The target was a putative pre-16S rRNA nuclease from Eubacteriaceae bacterium.

Target sequence: MRYMALDVGDVRIGVAISDELGSTSLPHSVIERTNDAEVLNKVTEIINKYKVDVLVVGNPINLDGTTGARSKKTEQFYNYIKKRINIKSLMFDERLTTLAAQRILLDADVSRKKRKEVIDKLAAQQILYSYIEYTKKERN

Starting minibinder sequence: QDEREREYEEFYRRLHDAARRGDEREVARLKRRAKRKARENDDEDWIVAFFLAILFEQKLRAAQ

The predicted pose of the binder on its target:
């Protein structure tokens, strides 16, 4: 079973995919968020190319567990996608700290532009990794 | 191209396996390998792999 995760931002969407067994989480790409229809097309292309079985969309709930404006916007995007794709989809609670990743990148010699793309891919990978680990705990 | 993709996928498999069994030494070795690959090839995919290895290493240290 192959999983795909999205980290939905205002400007860019990070993409991660698993292997076909759903055991590894690989950073994949970044989609520019132009409009929902163009994003849907690119998401659908990836789903078809890799034969993705499950789409996981991160829910950027605040660290204290409350729902903010970003989480509401992400849910609207998710509902748009959900109605228009043929595979199982869900939202998954993400509490990935961008500050930790950004601090690491500041210590490395990485340009500001590359840093943004790297952070987006890492965020998507961490959503996917956390979801896969969550499903393993549910099976036990 | 196929060889490079295979190497990248194998790296991630080893990284996930090492992290799941708590093998900090293997995670550190994989981190150093990814850093070297990123510098040698100026390769964005290996830059991402390097930072992912750092994140896994931090998680293992925090879980002690």

Every structure and binding effect described here was computed, not measured.

## Trial 1: position 20

Binder arginine 20, in helix 1, was mutated to glutamine, with no predicted change in affinity. Arg20 had formed a salt bridge with target Glu133 and a hydrogen bond to the backbone of target Ser23, whereas glutamine made no lasting contact. Repulsion between arginine and nearby target Lys136 may have offset those bonds. The starting design was kept.

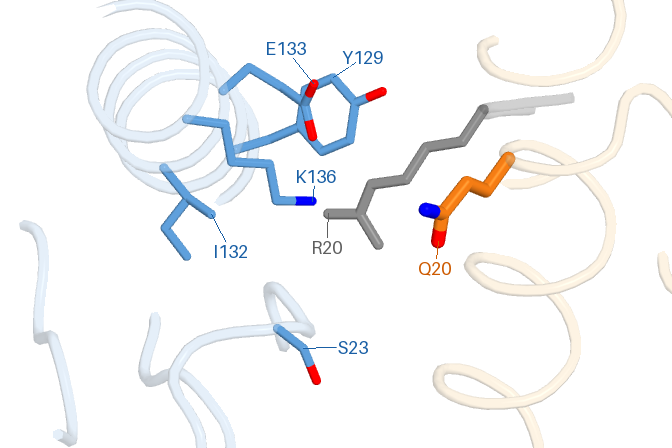
Arginine 20 to glutamine near target Ser23, Glu133 and Lys136, with the old side chain gray, the new one orange and target residues blue. Only one of the repeated predictions is pictured each time, with dashes for its possible hydrogen bonds; the discussion ignores those that don't recur across predictions.

## Trial 2: position 20

The binder with arginine 20 mutated to threonine matched the starting design in predicted binding. This shorter, neutral side chain also lost touch with the target, again suggesting that the arginine's bonds brought little net benefit. Arg20 stayed.

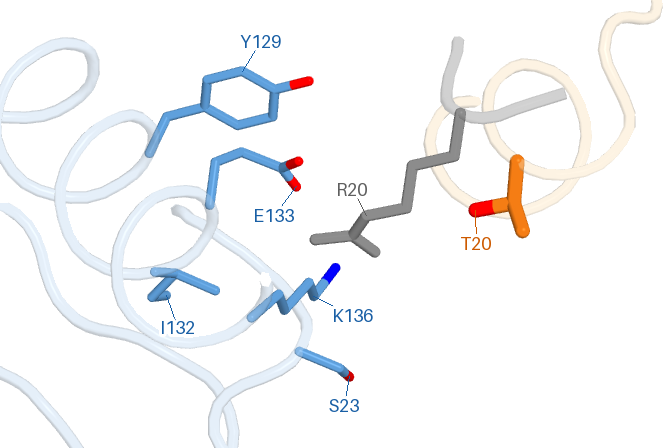
Arginine 20 to threonine, with target Ser23, Glu133 and Lys136.

## Trial 3: position 55

The leucine 55 to isoleucine variant was predicted to bind more strongly than the starting design. In helix 3, leucine had rested against target Ile104, while isoleucine met target Leu122. Both are equally large and hydrophobic, so branching nearer the backbone probably suited this helical surface better. This became the best design so far.

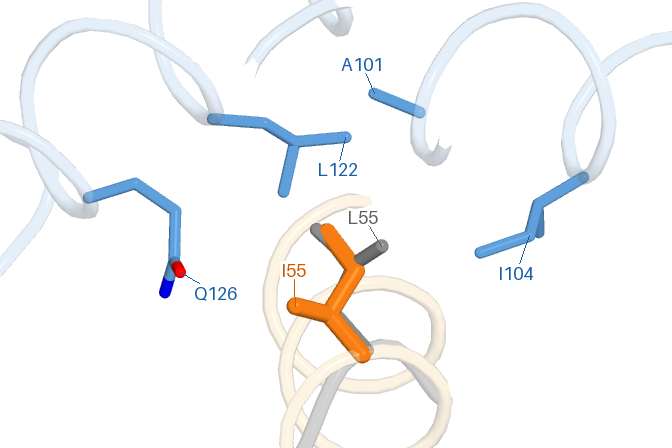
Leucine 55 to isoleucine, with target Ile104, Leu122 and Gln126.

## Trial 4: positions 2 and 47

Per the model, aspartate 2 to threonine together with isoleucine 47 to phenylalanine probably enhanced recognition of the target. Position 2, in a loop, made no stable contact either way. In helix 3, Ile47 had grazed target Val110 and Val118, and Phe47 only brushed target Lys114. These faint contacts did not explain the gain, and neither mutation could be credited alone. Both were carried forward.

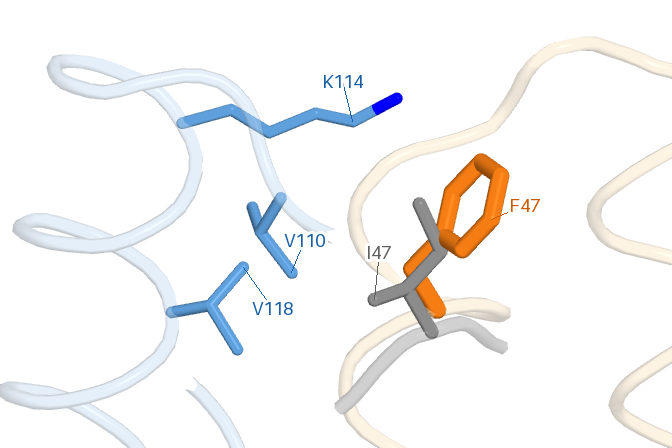
Isoleucine 47 to phenylalanine, with target Val110, Lys114 and Val118.

## Trial 5: position 52

For leucine 52 to arginine, the predicted outcome was a loss of affinity. This helix 3 leucine had nestled against target Pro27, Leu122 and Gln125. Arginine lost Pro27 but hydrogen-bonded to target Gln125, Gln126 and the Leu122 backbone. Those bonds may not have repaid the cost of putting a charge in a partly hydrophobic site. Leu52 stayed.

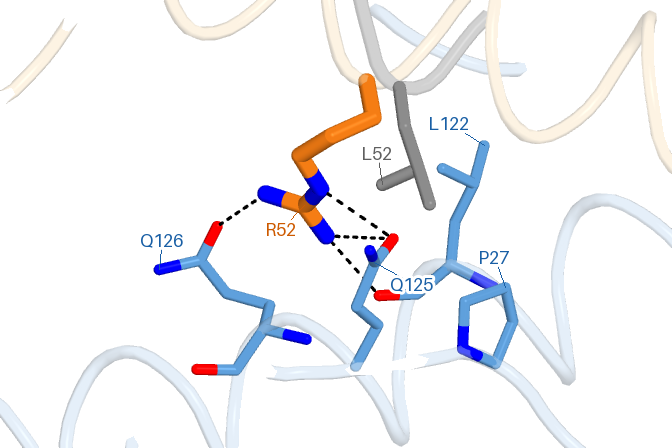
Leucine 52 to arginine, with target Pro27, Leu122, Gln125 and Gln126.

## Trial 6: position 48

The binder with valine 48 mutated to isoleucine underperformed the best design so far in the prediction. From helix 3, valine had touched target Pro27, Val118 and Lys121. Isoleucine lost Lys121, and binder Phe51 lost target Val118. The extra carbon may have disturbed the local packing, and valine was retained.

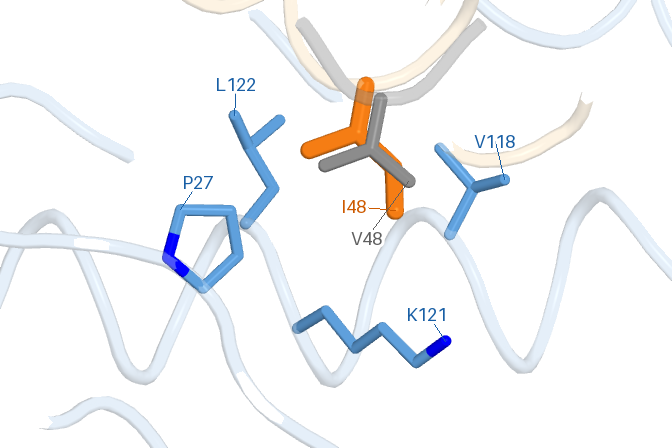
Valine 48 to isoleucine, with target Pro27, Val118 and Lys121.

## Trial 7: positions 52 and 59

Combining leucine 52 to arginine with lysine 59 to glutamate gave a variant expected to bind about as strongly as the best design so far. Arg52 again lost target Pro27 and hydrogen-bonded to target Gln126. Farther along helix 3, Glu59 merely skimmed Gln126, to which lysine had been hydrogen-bonded. Glutamate appeared to offset the penalty seen in trial 5, perhaps by balancing the added positive charge. Neither mutation was kept.

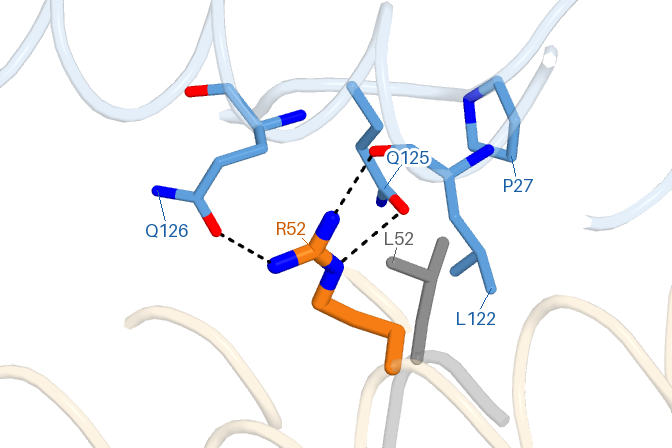
Leucine 52 to arginine, with target Pro27, Leu122, Gln125 and Gln126.

## Trial 8: position 56

According to the model, phenylalanine 56 to isoleucine probably impaired recognition severely. The phenylalanine, in helix 3, had lain against target Tyr129, while isoleucine found no consistent partner. An aromatic ring likely supplied reach and a broad surface that the shorter side chain lacked. Phe56 stayed.

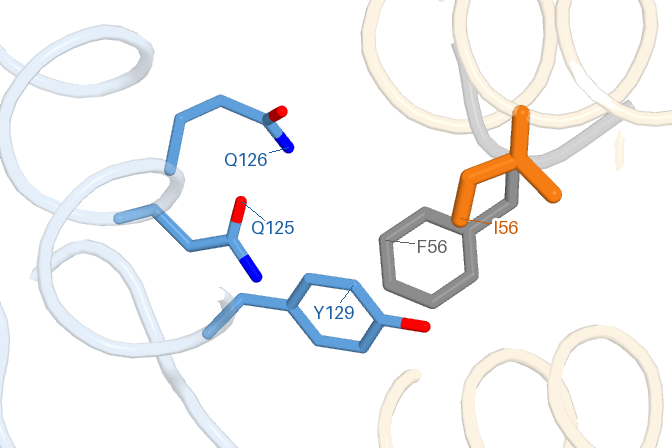
Phenylalanine 56 to isoleucine, with target Gln125, Gln126 and Tyr129.

## Trial 9: position 55

Isoleucine 55 to glutamate brought a large predicted loss of affinity. In the best design so far, isoleucine leaned on target Gln126. Glutamate hydrogen-bonded to that residue and touched target Leu99, while binder Arg20 lost its salt bridge to target Glu133. Removing water from a carboxylate beside hydrophobic residues probably cost more than the new bond returned. Ile55 was retained.

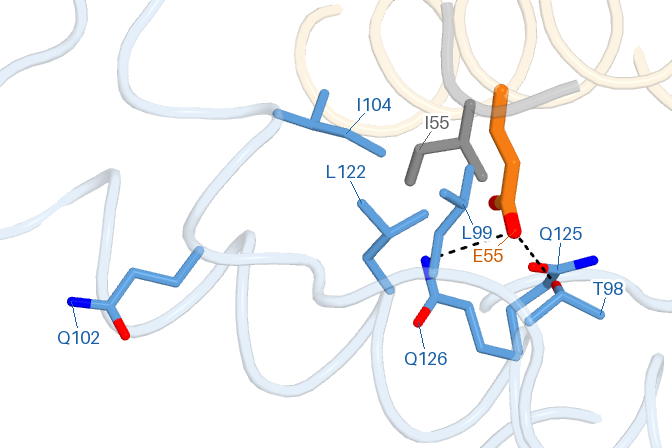
Isoleucine 55 to glutamate, with target Leu99, Leu122 and Gln126.

## Trial 10: positions 13 and 20

The binder with arginine 13 to tyrosine and arginine 20 to tyrosine fell far below the best design so far in predicted binding. In helix 1, Arg13 had only grazed target Thr24, whereas Tyr13 settled against Thr24 and target Asp19. Tyr20 lost the arginine's contacts, binder His16 lost target Tyr129, and binder Phe51 lost target Leu122. Since Arg20 had been replaceable earlier, the bulky rings may have shifted the binder, though neither could be singled out. Both arginines stayed.

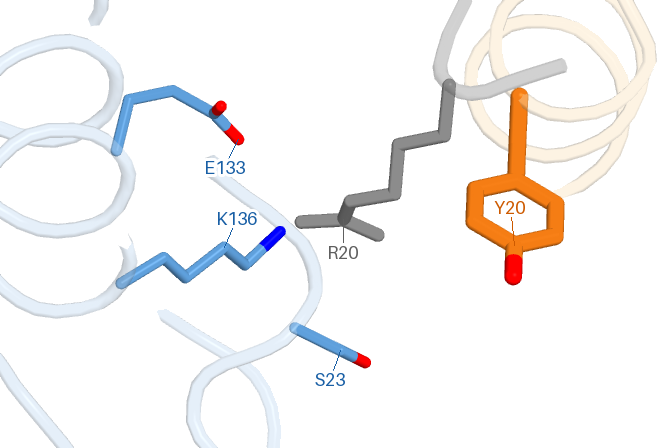
Arginine 20 to tyrosine, with target Ser23, Glu133 and Lys136.

## Trial 11: positions 16 and 55

The variant with histidine 16 to isoleucine and isoleucine 55 to leucine seemed, by computation, to bind less strongly than the best design so far. In helix 1, Ile16 kept histidine's contacts with target Thr24, Ser25 and Tyr129, but its nonpolar side chain could not hydrogen-bond to the Ser25 backbone. Leu55 still touched target Gln126 but reversed the favorable mutation of trial 3. Either could have contributed, and neither was kept.

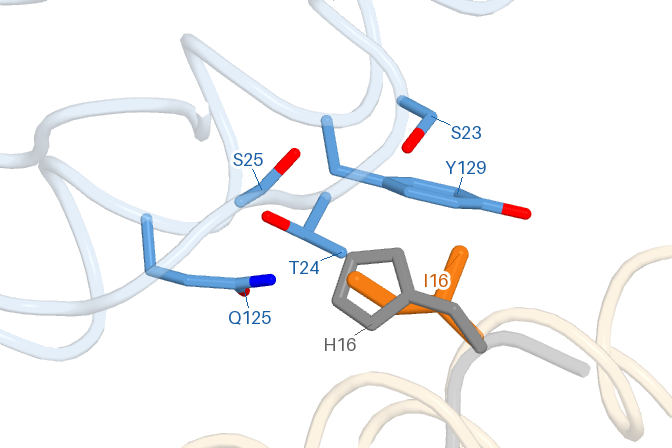
Histidine 16 to isoleucine, with target Thr24, Ser25 and Tyr129.

## Trial 12: positions 51 and 56

In the model, phenylalanine 51 to leucine with phenylalanine 56 to valine probably weakened recognition. Phe51, in helix 3, had covered target Val110, Val118 and Leu122; leucine kept Leu122 and met target Ile104 but lost the valines. Val56 no longer reached target Tyr129, echoing trial 8. Reduced hydrophobic coverage was a plausible cause, although the mutations' shares were unknown. Both phenylalanines stayed.

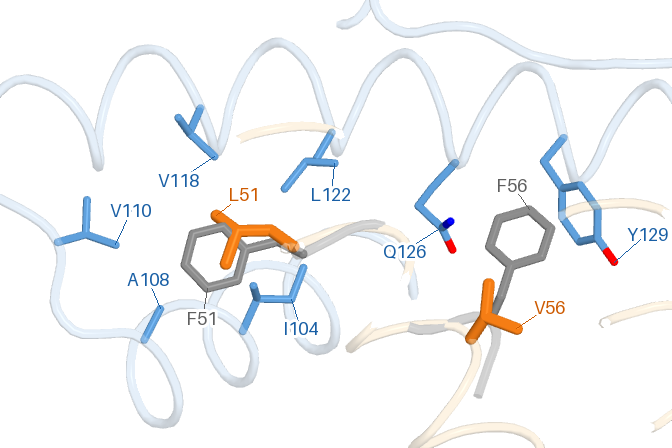
Phenylalanine 51 to leucine and phenylalanine 56 to valine, with target Ile104, Val110, Val118, Leu122 and Tyr129.

## Trial 13: position 9

For glutamate 9 to aspartate, the prediction was a large drop in affinity. From helix 1, glutamate had rested against Leu26 on a target strand. Aspartate, one carbon shorter, lost that contact, and binder Val48 lost target Lys121. With the charge unchanged, reach probably mattered, as perhaps did aspartate's lower tendency to form helices. Glu9 was retained.

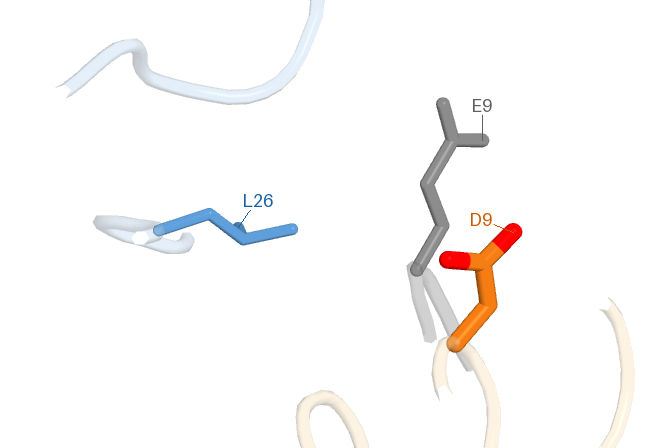
Glutamate 9 to aspartate, with target Leu26.

## Trial 14: positions 12 and 16

The binder with tyrosine 12 to histidine and histidine 16 to asparagine was predicted to outbind the best design so far. In helix 1, His12 preserved tyrosine's contacts with target Leu26 and Pro27. Asn16 lay against target Thr24 and Tyr129 and kept the hydrogen bond to the Ser25 backbone. Binder Arg20 gained closer contact with target Glu133 and a backbone hydrogen bond with Tyr129. The smaller side chains may together have let the helix sit more snugly. Both were carried forward.

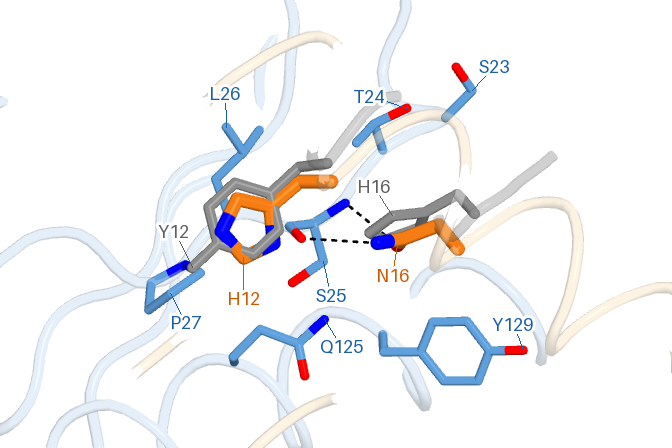
Tyrosine 12 to histidine and histidine 16 to asparagine, with target Thr24, Ser25, Leu26, Pro27 and Tyr129.

## Trial 15: positions 48 and 51

With valine 48 to isoleucine and phenylalanine 51 to methionine, binding was expected to be about as strong as in the best design so far. Ile48 kept valine's contacts. Met51 held target Leu105, Ala108 and Leu122 but lost Ile104, Val110 and Val118, while binder Phe47 gained Val118. Flexible methionine may have made room for isoleucine, although helix 1 had also changed since trial 6. Neither mutation was kept.

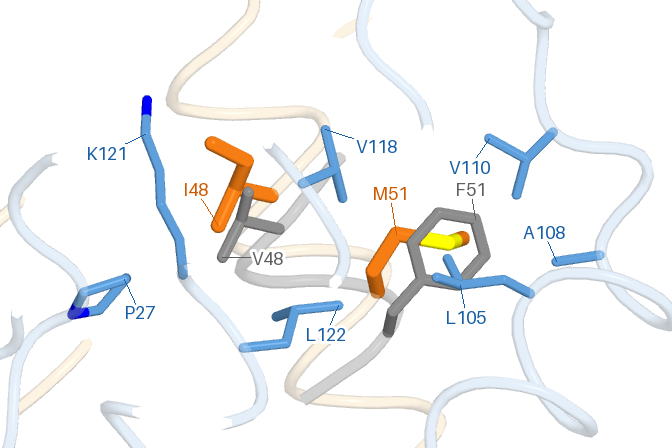
Valine 48 to isoleucine and phenylalanine 51 to methionine, with target Pro27, Leu105, Ala108, Val118 and Leu122.

## Trial 16: positions 44 and 56

Per the model, glutamate 44 to phenylalanine with phenylalanine 56 to leucine probably impaired recognition greatly. Glu44, in helix 3, had formed a salt bridge with target Lys121 despite the like charge of nearby target Glu117. Phe44 instead contacted target Lys114, Glu117 and Val118, while binder Val48 and Phe51 lost Val118. Leu56 lost target Tyr129 and only brushed target Gln126. Trial 8 suggested that losing the ring at 56 might suffice, leaving the effect of Phe44 uncertain. Neither was kept.

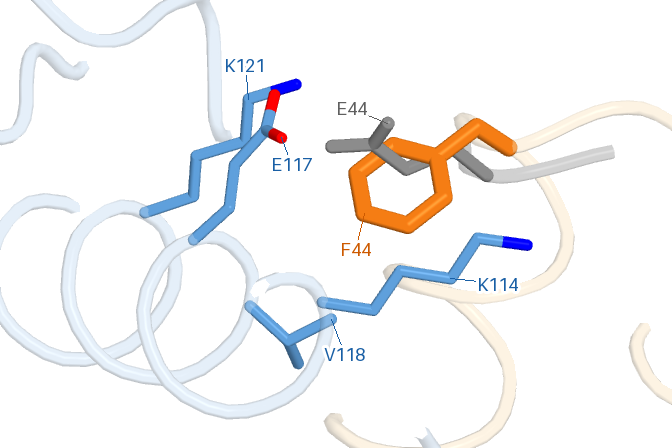
Glutamate 44 to phenylalanine, with target Lys114, Glu117, Val118 and Lys121.

## The best design and the target's preferences

The best design overall came from trial 14 and carried aspartate 2 to threonine, tyrosine 12 to histidine, histidine 16 to asparagine, isoleucine 47 to phenylalanine and leucine 55 to isoleucine. It was predicted to bind far better than the starting design, with a confidently modelled interface.

Final sequence: QTEREREYEEFHRRLNDAARRGDEREVARLKRRAKRKARENDDEDWFVAFFLAIIFEQKLRAAQ

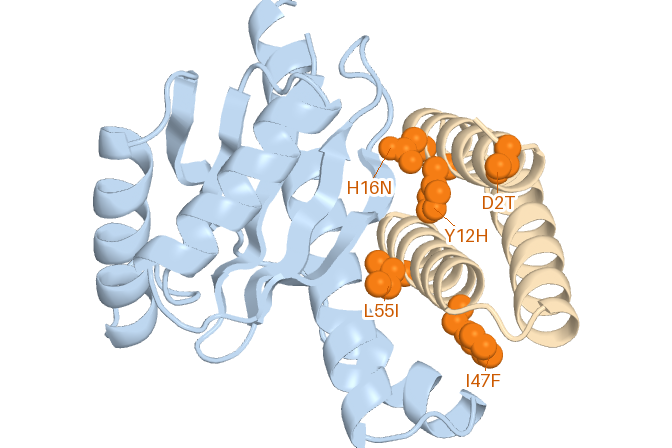
The final complex, with the target pale blue, the binder pale orange and side chains that differ from the start as orange spheres.

The predictions favored a largely hydrophobic face on binder helix 3. Phe56 met target Tyr129, and every variant lacking that ring fared worse. Isoleucine at 55, against target Leu122 and Gln126, was preferred to leucine and especially to glutamate. Val48, Phe51 and Leu52 covered the target patch around Pro27, Ile104, Val118 and Leu122. Isoleucine at 48 and arginine at 52 were unfavorable alone and tolerated only in designs with further mutations.

On binder helix 1, the predictions favored glutamate's reach at 9 toward target Leu26, and His12 paired with Asn16, a compact polar residue able to hydrogen-bond to the target's Ser25 backbone. Arg20's salt bridge appeared dispensable in the starting design. They argued against shortening Glu9, introducing tyrosines at both 13 and 20, or trading hydrophobic fit for a lone charged side chain, even one that added hydrogen bonds.